Student: What makes this site chemically awkward for a binder?

Tutor: It mixes greasy leucines with positively charged lysines and arginines, so a binder must bury oily surface while also satisfying charge and exposed backbone. The target is a DUF7508 domain-containing protein from a Rhodospirillaceae bacterium, and the sequence may be one domain of it. Both the structures and the shifts in binding here are computed, and no experiment has checked them.

Student: Here are the two chains, the second a nanobody, each numbered straight through from one.

Target: MSIRLDKPWIEFSKQSIDRLTGHLGVYQLANAGKEIIYIGVAGARSRFGLRGELQKWLELDDIATSFFRLEVTMAYKTRHAELLQIFLYDFKRLPLANKNLNVKSMGRLNVG
Starting nanobody: EVQLVESGGGLVQAGGSLRLSCVASGITDPNLAMAWYRQPPGNERDWVATIIGSETDYADSVKGRFTVSRDNAKNTLYLQMNSLEPEDTATYYCWDYYDQIWGQGTLVTVSS

A model of the two together, with the target as the first chain:
């Protein structure tokens, strides 16, 4: 039993992504060398689930993504944190895009 | 819903110290991945530090001077900043990786 996400990589393309279902879960983006560059989540606030989250990355096109893979899970919050923590343990750093966010596209200003 | 509120910013002399706080409300998982970012005047937001569970990672420019920590009982993320330099002048934001939400920021000004 593996706590790492070990599924085969899928080519990061509009065709592959548009065919996804809108399920919730976690995903990883990788560069051409299959090095993980981002670990993300499609949770309660993801209007179109995993498909919608990956479609947003297609529009950004700012981190040279070549592959993705995903895991459908209702435990997406816990799984997302787990995958980030495992990567940090393994590589002693976060994935590049988890540090160098495109703040205009990825986050919202919190009112409060 | 999640809300993040930063505080503790102000004017400090070079070489001084300051502790920032980020109070998170609406969070039910104390092991959430959270981070500090900063935005110098006229520049993009830069990553400063991340904490996930007990694991931490720091930008090279702040290693040895800044320490990120959290108090789960208070749902509060801290950034202890020591040996401050004028280049540390910025608005500091906390970030929630899961909810992808920023706080409103707290201004730190380091005078020479």

Student: The first trial combines L32Y in CDR1, T50I in CDR2 and Y97H in CDR3. At the start, the binder's Leu32 lies against the target's Lys77, Thr50 touches Leu94, and Tyr97 hydrogen-bonds to the backbone of Asn98. What happens?

Tutor: The trio is predicted to destabilize the complex, so the start remains the best design so far. The model gives no trustworthy placement for the new side chains. Histidine is smaller and more polar than tyrosine, which may weaken the hold at 97, but the three substitutions can't be separated.

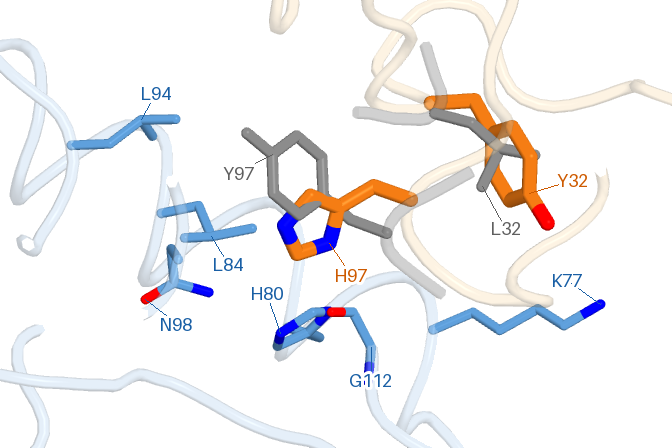
Close-up of Y97H and L32Y, with old side chains gray, new ones orange, and target residues including Lys77, Leu84, Leu94 and Asn98 blue. In every panel, a dashed line is a polar contact in that particular model; the text counts only contacts that most of the models share.

Student: Next is Q100R alone, in CDR3. Gln100 only grazes the target around Tyr38 and Met106 to Arg108. Does arginine change much?

Tutor: Yes: this substitution is predicted to stabilize the complex by a large margin, and Arg100 is carried forward. It hydrogen-bonds to the target's Tyr38. Elsewhere, the binder's Asp29 and Asn31 gain hydrogen bonds to Lys77, while Asp57 and Tyr97 lose theirs to the backbone of Leu94 and Asn98. Arginine's longer, charged side chain probably helps, though these contacts alone don't account for so large a gain.

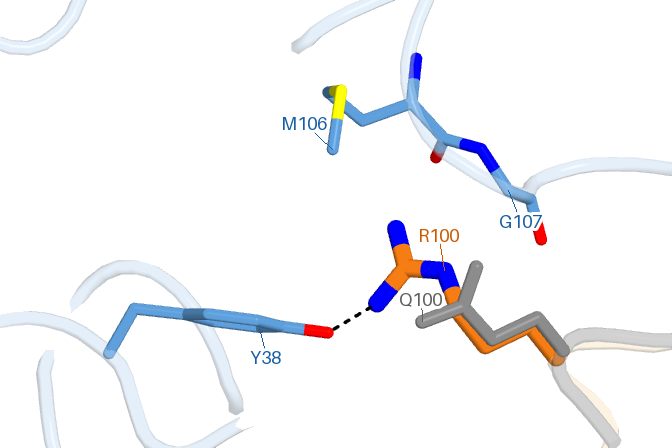
Close-up of Q100R beside the target's Tyr38, Met106 and Gly107.

Student: The third trial pairs L32F with R100Y. Leu32 now rests on the target's Ala81. Could two aromatic rings work here?

Tutor: The pair is predicted to destabilize the complex strongly, and neither substitution is kept. No reliable pose emerges, so the new contacts can't be read. Tyrosine can hydrogen-bond but lacks arginine's positive charge, a possible reason for the loss; Phe32 may share the blame.

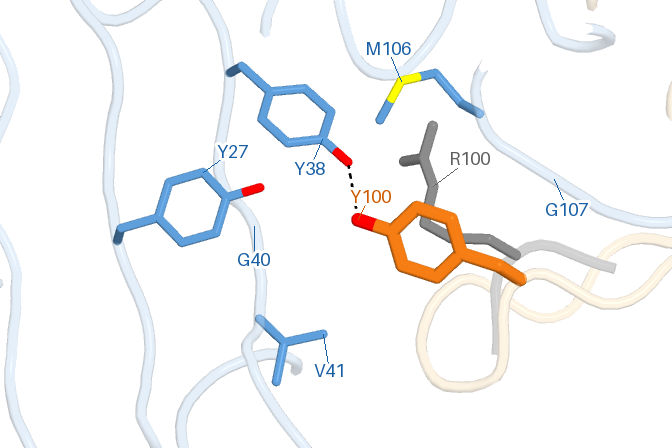
Close-up of R100Y beside the target's Tyr38, Val41, Met106 and Gly107.

Student: Then come N31S in CDR1, with I52Y and S54N in CDR2. Asn31 hydrogen-bonds to Lys77, Ile52 sits against Leu84, Gln85 and Leu94, and Ser54 hardly meets Gln85. How does that set fare?

Tutor: Again a large loss: together they are predicted to destabilize the complex, and the best design so far stands. The modelled pose is too uncertain to show what replaces the old contacts. Tyrosine is bulkier and more polar than isoleucine, so it may suit the leucine-lined surface poorly, but no single substitution is isolated.

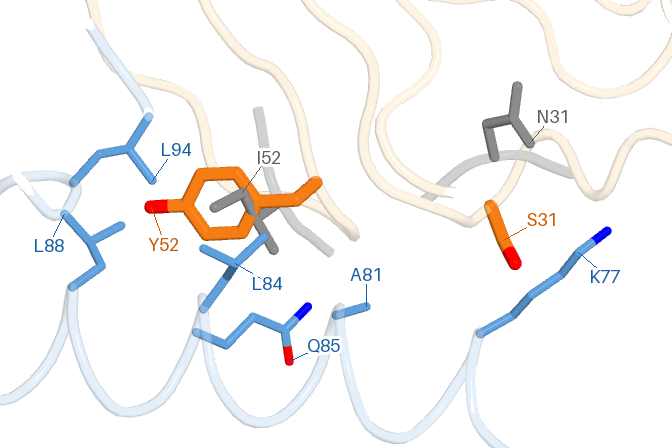
Close-up of I52Y and N31S beside the target's Lys77, Ala81, Leu84, Gln85 and Leu88.

Student: E55L changes just one CDR2 residue. Glu55 already lies along the target's Leu88. Is an oily side chain preferable?

Tutor: It is predicted neither to stabilize nor to destabilize the complex appreciably, so Glu55 stays for now. Leu55 keeps Leu88 and adds Gln85 and Tyr89. Arg100 also gains a salt bridge with Glu53, but Asp29 and Asn31 lose their hydrogen bonds to Lys77. Those gains and losses may roughly cancel.

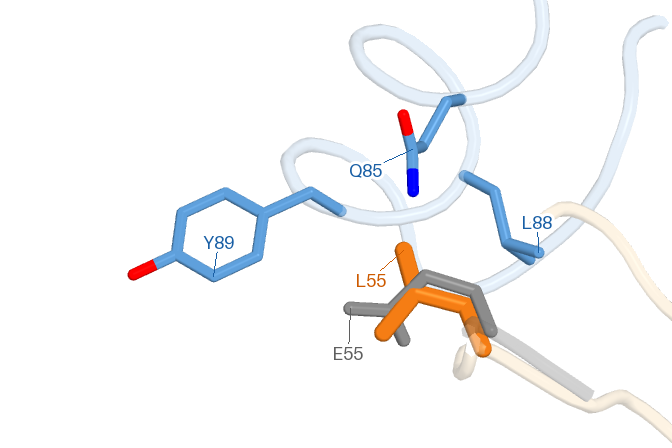
Close-up of E55L beside the target's Gln85, Leu88 and Tyr89.

Student: Now D29W in CDR1 is joined by Y98D in CDR3. Asp29 hydrogen-bonds to Lys77 through its own backbone, and Tyr98 covers Val41, Tyr76 and Lys77. What does the swap do?

Tutor: Trial six is predicted to destabilize the complex, and both substitutions are dropped. Trp29 finds no lasting partner on the target, and Asp98 keeps only Lys77. Asp99 gains a salt bridge with Lys77, but Arg100 loses its hydrogen bond to Tyr38. Aspartate offers less greasy surface than tyrosine, which may contribute, though Trp29 clouds the reading.

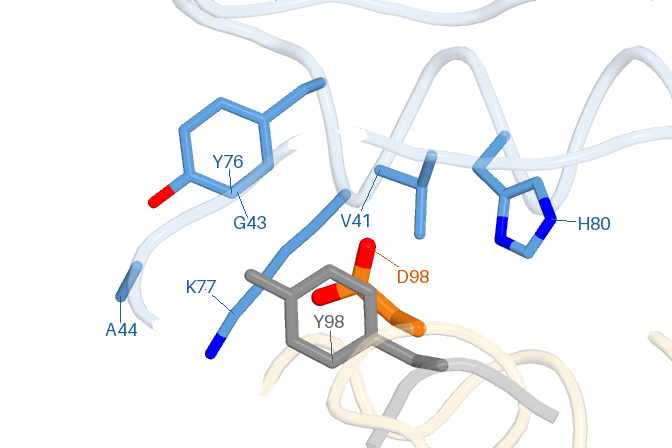
Close-up of Y98D beside the target's Val41, Tyr76, Lys77 and His80.

Student: R100E stands alone and reverses the charge at 100. Does the hydrogen bond to Tyr38 survive?

Tutor: It does, yet the complex is predicted to be destabilized, so Arg100 remains. Asp29 and Asn31 lose their hydrogen bonds to Lys77, and Ile52 comes off Leu94. Since the Tyr38 bond persists, the sign of the charge probably matters: glutamate cannot pair with the target's acidic Glu53 as arginine can.

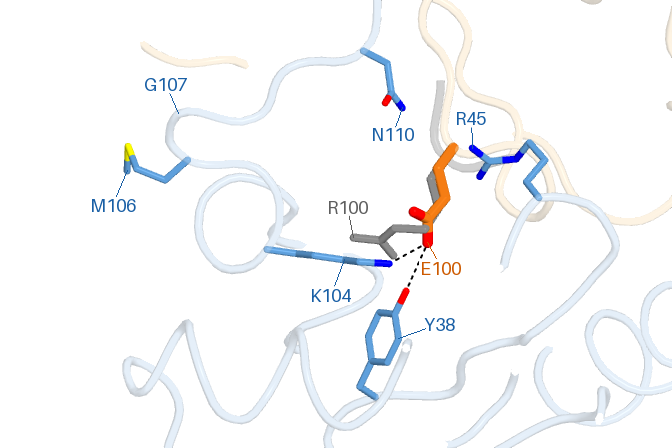
Close-up of R100E beside the target's Tyr38, Arg45, Lys104 and Met106.

Student: In CDR3, Y97Q and R100M come together. Tyr97 now lies on the target's Leu84 and Leu94. Can uncharged side chains do the job at both places?

Tutor: Not by this forecast: the pair is predicted to destabilize the complex strongly, and neither is adopted. Gln97 makes only glancing contact, while Met100 swaps the Tyr38 hydrogen bond for contact with Met106. Glutamine lacks tyrosine's aromatic surface, a plausible cost beside leucines, but the damage can't be divided between the two.

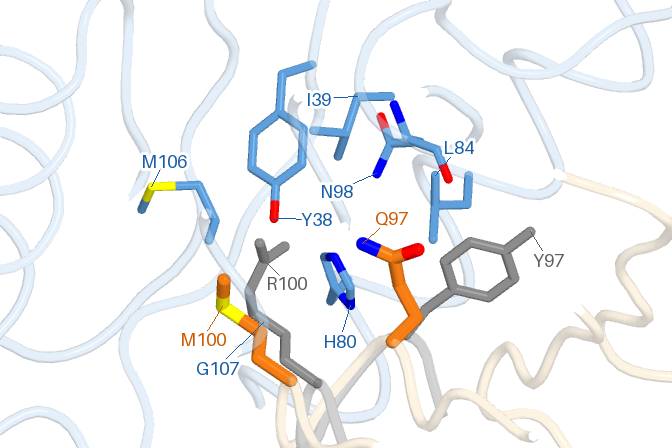
Close-up of R100M and Y97Q beside the target's Tyr38, Leu84, Leu94 and Met106.

Student: The next pair is D57E in CDR2 with Y98A in CDR3. Asp57 touches Leu88, and Tyr98 still spans Val41, Tyr76 and Lys77. One side chain grows and the other shrinks. With what effect?

Tutor: Together they are predicted to stabilize the complex, and both are carried forward. Glu57 meets Arg93, hydrogen-bonds to the backbone of Leu94 and forms a salt bridge with Lys99. Ala98 retains only Lys77. Glutamate's extra length may help it reach that lysine, but the pair doesn't show how much Ala98 contributes.

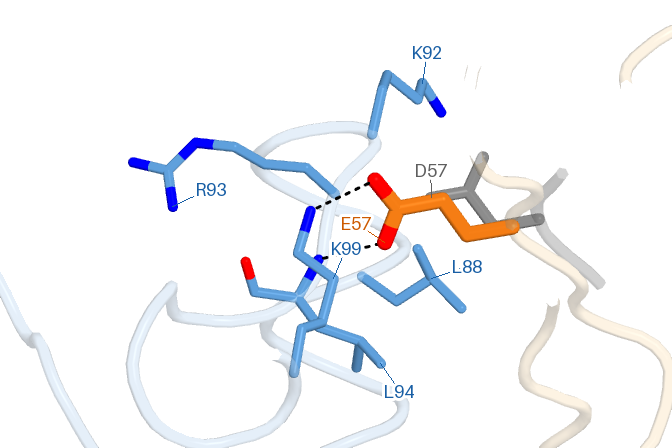
Close-up of D57E beside the target's Leu88, Arg93, Leu94 and Lys99.

Student: D29I now accompanies a second try of E55L. In the new best design, Asp29 hydrogen-bonds to Thr78, and Glu55 touches Gln85 and Leu88. Does the new background alter the answer?

Tutor: No clear change is predicted, whether to stabilize or to destabilize the complex, and neither substitution is kept. Ile29 has no settled contact, while Leu55 adds Tyr89. Isoleucine cannot replace aspartate's hydrogen bond, but that loss may be offset by the extra oily contact.

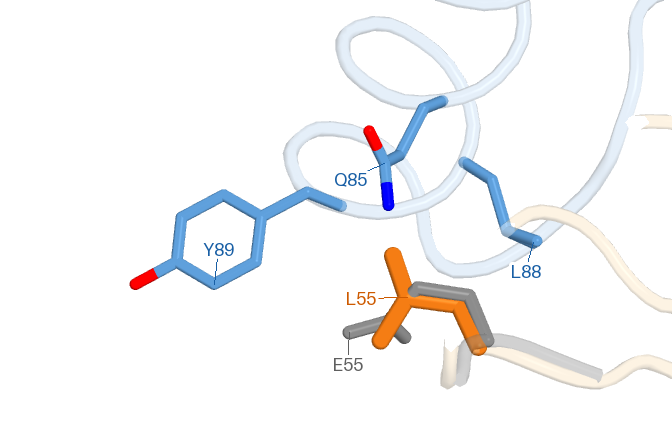
Close-up of E55L beside the target's Gln85, Leu88 and Tyr89.

Student: Y97R and R100P follow in CDR3. Tyr97 rests on Leu84 and Asn98, while Arg100 hydrogen-bonds to Ser46 and forms a salt bridge with Glu53. What if the positive charge moves to 97?

Tutor: A large loss is forecast: the substitutions are predicted to destabilize the complex, and the best design so far is unchanged. Its modelled pose is unreliable. Proline cannot form the salt bridge to Glu53, which may explain part of the loss; Arg97's share is unknown.

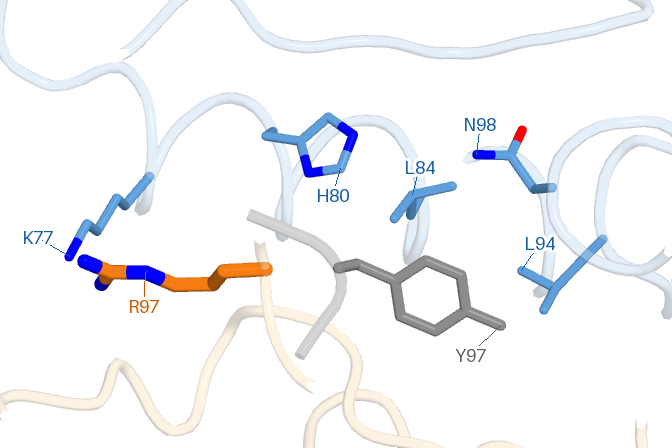
Close-up of Y97R, laid onto the earlier design's pose, beside the target's Lys77, Leu84, Leu94 and Asn98.

Student: Y97F with R100L is a gentler change at 97, since only tyrosine's hydroxyl goes. Is the ring enough?

Tutor: This pair, too, is predicted to destabilize the complex, and it is set aside. Phe97 keeps Leu84 and Asn98 and adds Leu94, but Leu100 merely brushes Tyr38 and Arg108. Losing arginine's charged and polar contacts is a likely cost, though the missing hydroxyl at 97 could matter too.

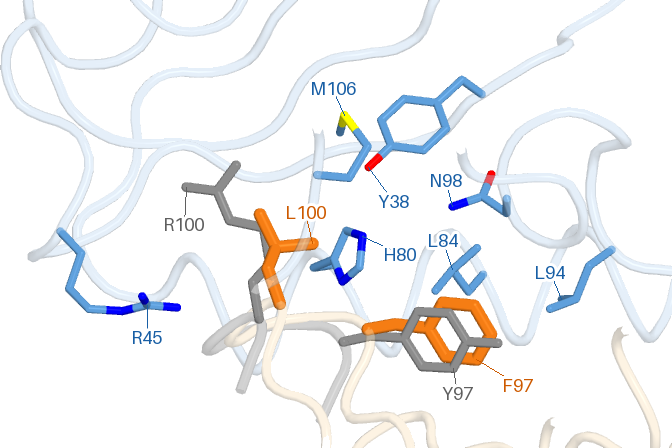
Close-up of R100L and Y97F beside the target's Tyr38, Leu84, Leu94 and Met106.

Student: Here A33Q in CDR1 joins E57S in CDR2. Ala33 sits lightly near Ala81 and Leu84, and Glu57 holds Arg93, Leu94 and Lys99. Can a short polar residue replace Glu57?

Tutor: The combination is predicted to destabilize the complex by a large margin, so Ala33 and Glu57 stay. No dependable pose is available. Serine has no charge to pair with Lys99, which probably hurts, but the bulkier Gln33 may also intrude.

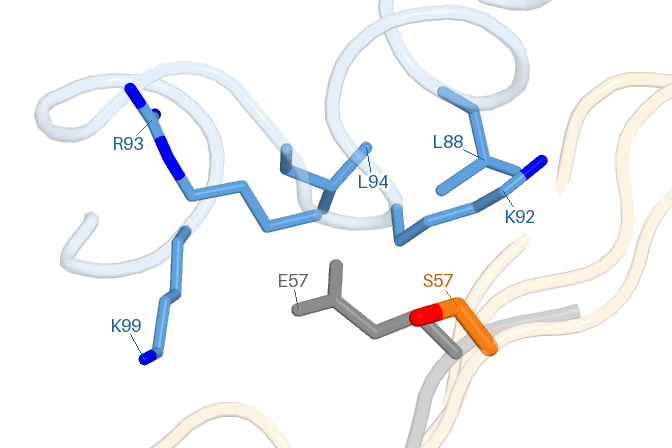
Close-up of E57S beside the target's Leu88, Arg93, Leu94 and Lys99.

Student: Three neighbours in CDR2 change next: I52V, S54G and E55L. Ile52 lies on Ala81, Leu84 and Gln85, Ser54 barely reaches Gln85, and Glu55 meets Gln85 and Leu88. What does the trio do?

Tutor: It is predicted to stabilize the complex, and all three are carried forward. Val52 keeps the same three neighbours, Gly54 still has only marginal contact, and Leu55 adds Tyr89. The contacts barely change, so they don't explain the gain well. E55L alone made no clear difference earlier, so Val52, Gly54 or the combination may matter.

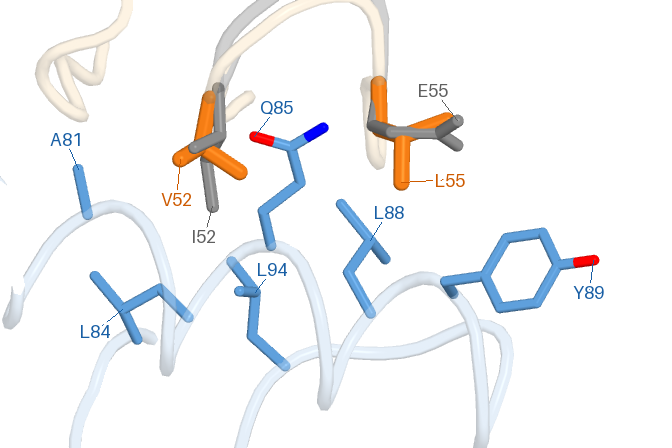
Close-up of I52V and E55L beside the target's Ala81, Leu84, Gln85, Leu88 and Tyr89.

Student: V52I restores isoleucine while A98M enlarges the CDR3 side chain, which now touches only Lys77. Would more oily surface help?

Tutor: Here it is predicted to destabilize the complex, and Val52 and Ala98 remain. Ile52 exchanges Ala81 for Leu88, and Met98 adds Val41 and Tyr76. Yet Leu32 loses Lys77, and so does Asp99, whose salt bridge disappears. Losing that charge pairing may outweigh the added contact, though neither substitution is tested alone.

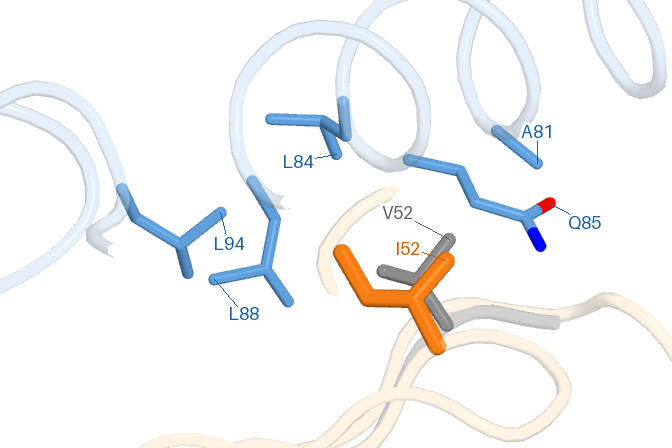
Close-up of V52I beside the target's Ala81, Leu84, Gln85 and Leu88.

Student: L55A trims a single CDR2 side chain that touches Gln85, Leu88 and Tyr89. How much does that bulk matter?

Tutor: Little, it seems: L55A is predicted to leave the complex about as stable as before, and Leu55 is retained. Ala55 keeps only Leu88, while Arg100 gains a hydrogen bond to the backbone of Arg45. That polar gain may offset the lost greasy contact.

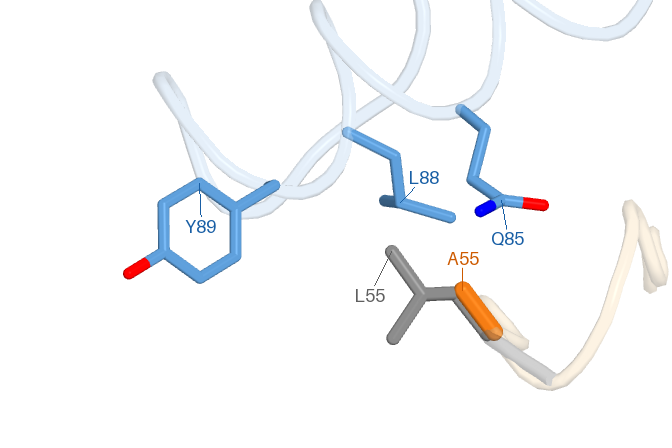
Close-up of L55A beside the target's Gln85, Leu88 and Tyr89.

Student: And G53L, also in CDR2, where Gly53 scarcely touches Gln85?

Tutor: No meaningful shift is predicted, either to stabilize or to destabilize the complex, so Gly53 stays. Leu53 reaches Ala81, Glu82 and Gln85, and its backbone hydrogen-bonds to Gln85. Leucine's extra contacts may be offset by a cost they don't reveal, such as lost glycine flexibility.

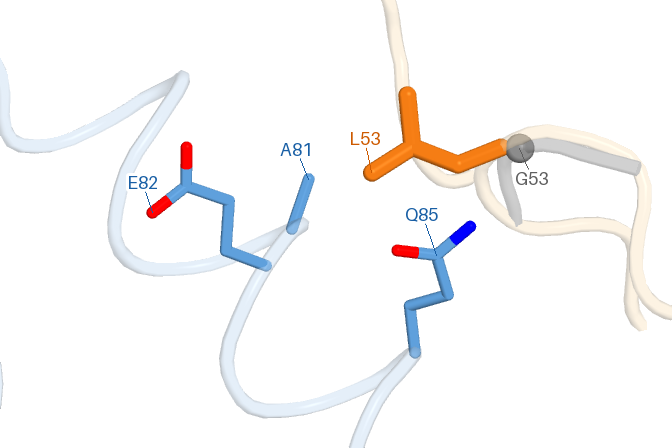
Close-up of G53L beside the target's Ala81, Glu82 and Gln85.

Student: Which design finishes as the overall best?

Tutor: The one carrying Q100R, D57E, Y98A, I52V, S54G and E55L. Compared with the start, it is predicted to stabilize the complex by a large margin.

Final nanobody: EVQLVESGGGLVQAGGSLRLSCVASGITDPNLAMAWYRQPPGNERDWVATIVGGLTEYADSVKGRFTVSRDNAKNTLYLQMNSLEPEDTATYYCWDYADRIWGQGTLVTVSS

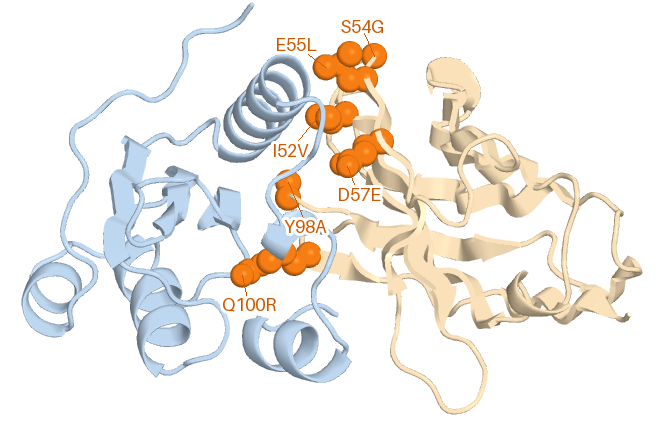
The whole final complex, with the target pale blue, the binder pale orange, and side chains that differ from the start shown as orange spheres.

Student: So what does this target want from a binder?

Tutor: The predictions most clearly favor a long, positively charged side chain at 100, where arginine can pair with Glu53. Gln100 and Glu100 both compare poorly with it in single-substitution trials, and every other replacement falls short in company. At 57 they favor glutamate, which can answer Lys99 and the backbone of Leu94, although it was never tested alone.

Student: And the greasy part?

Tutor: Keep tyrosine at 97, against Leu84 and Asn98: histidine, glutamine, arginine and phenylalanine all accompany losses, though always with other substitutions. Position 52 seems to suit a compact oily residue such as valine, and 98 a small one such as alanine, both with the same doubt. Leu32 is also best kept, since both aromatic replacements there belong to losing sets. Position 55 is forgiving, with glutamate, leucine and alanine faring much alike. Avoid giving up the charge at 100 or 57, and be wary of adding bulk at 33, 52 or 98: more contact does not reliably mean stronger predicted binding.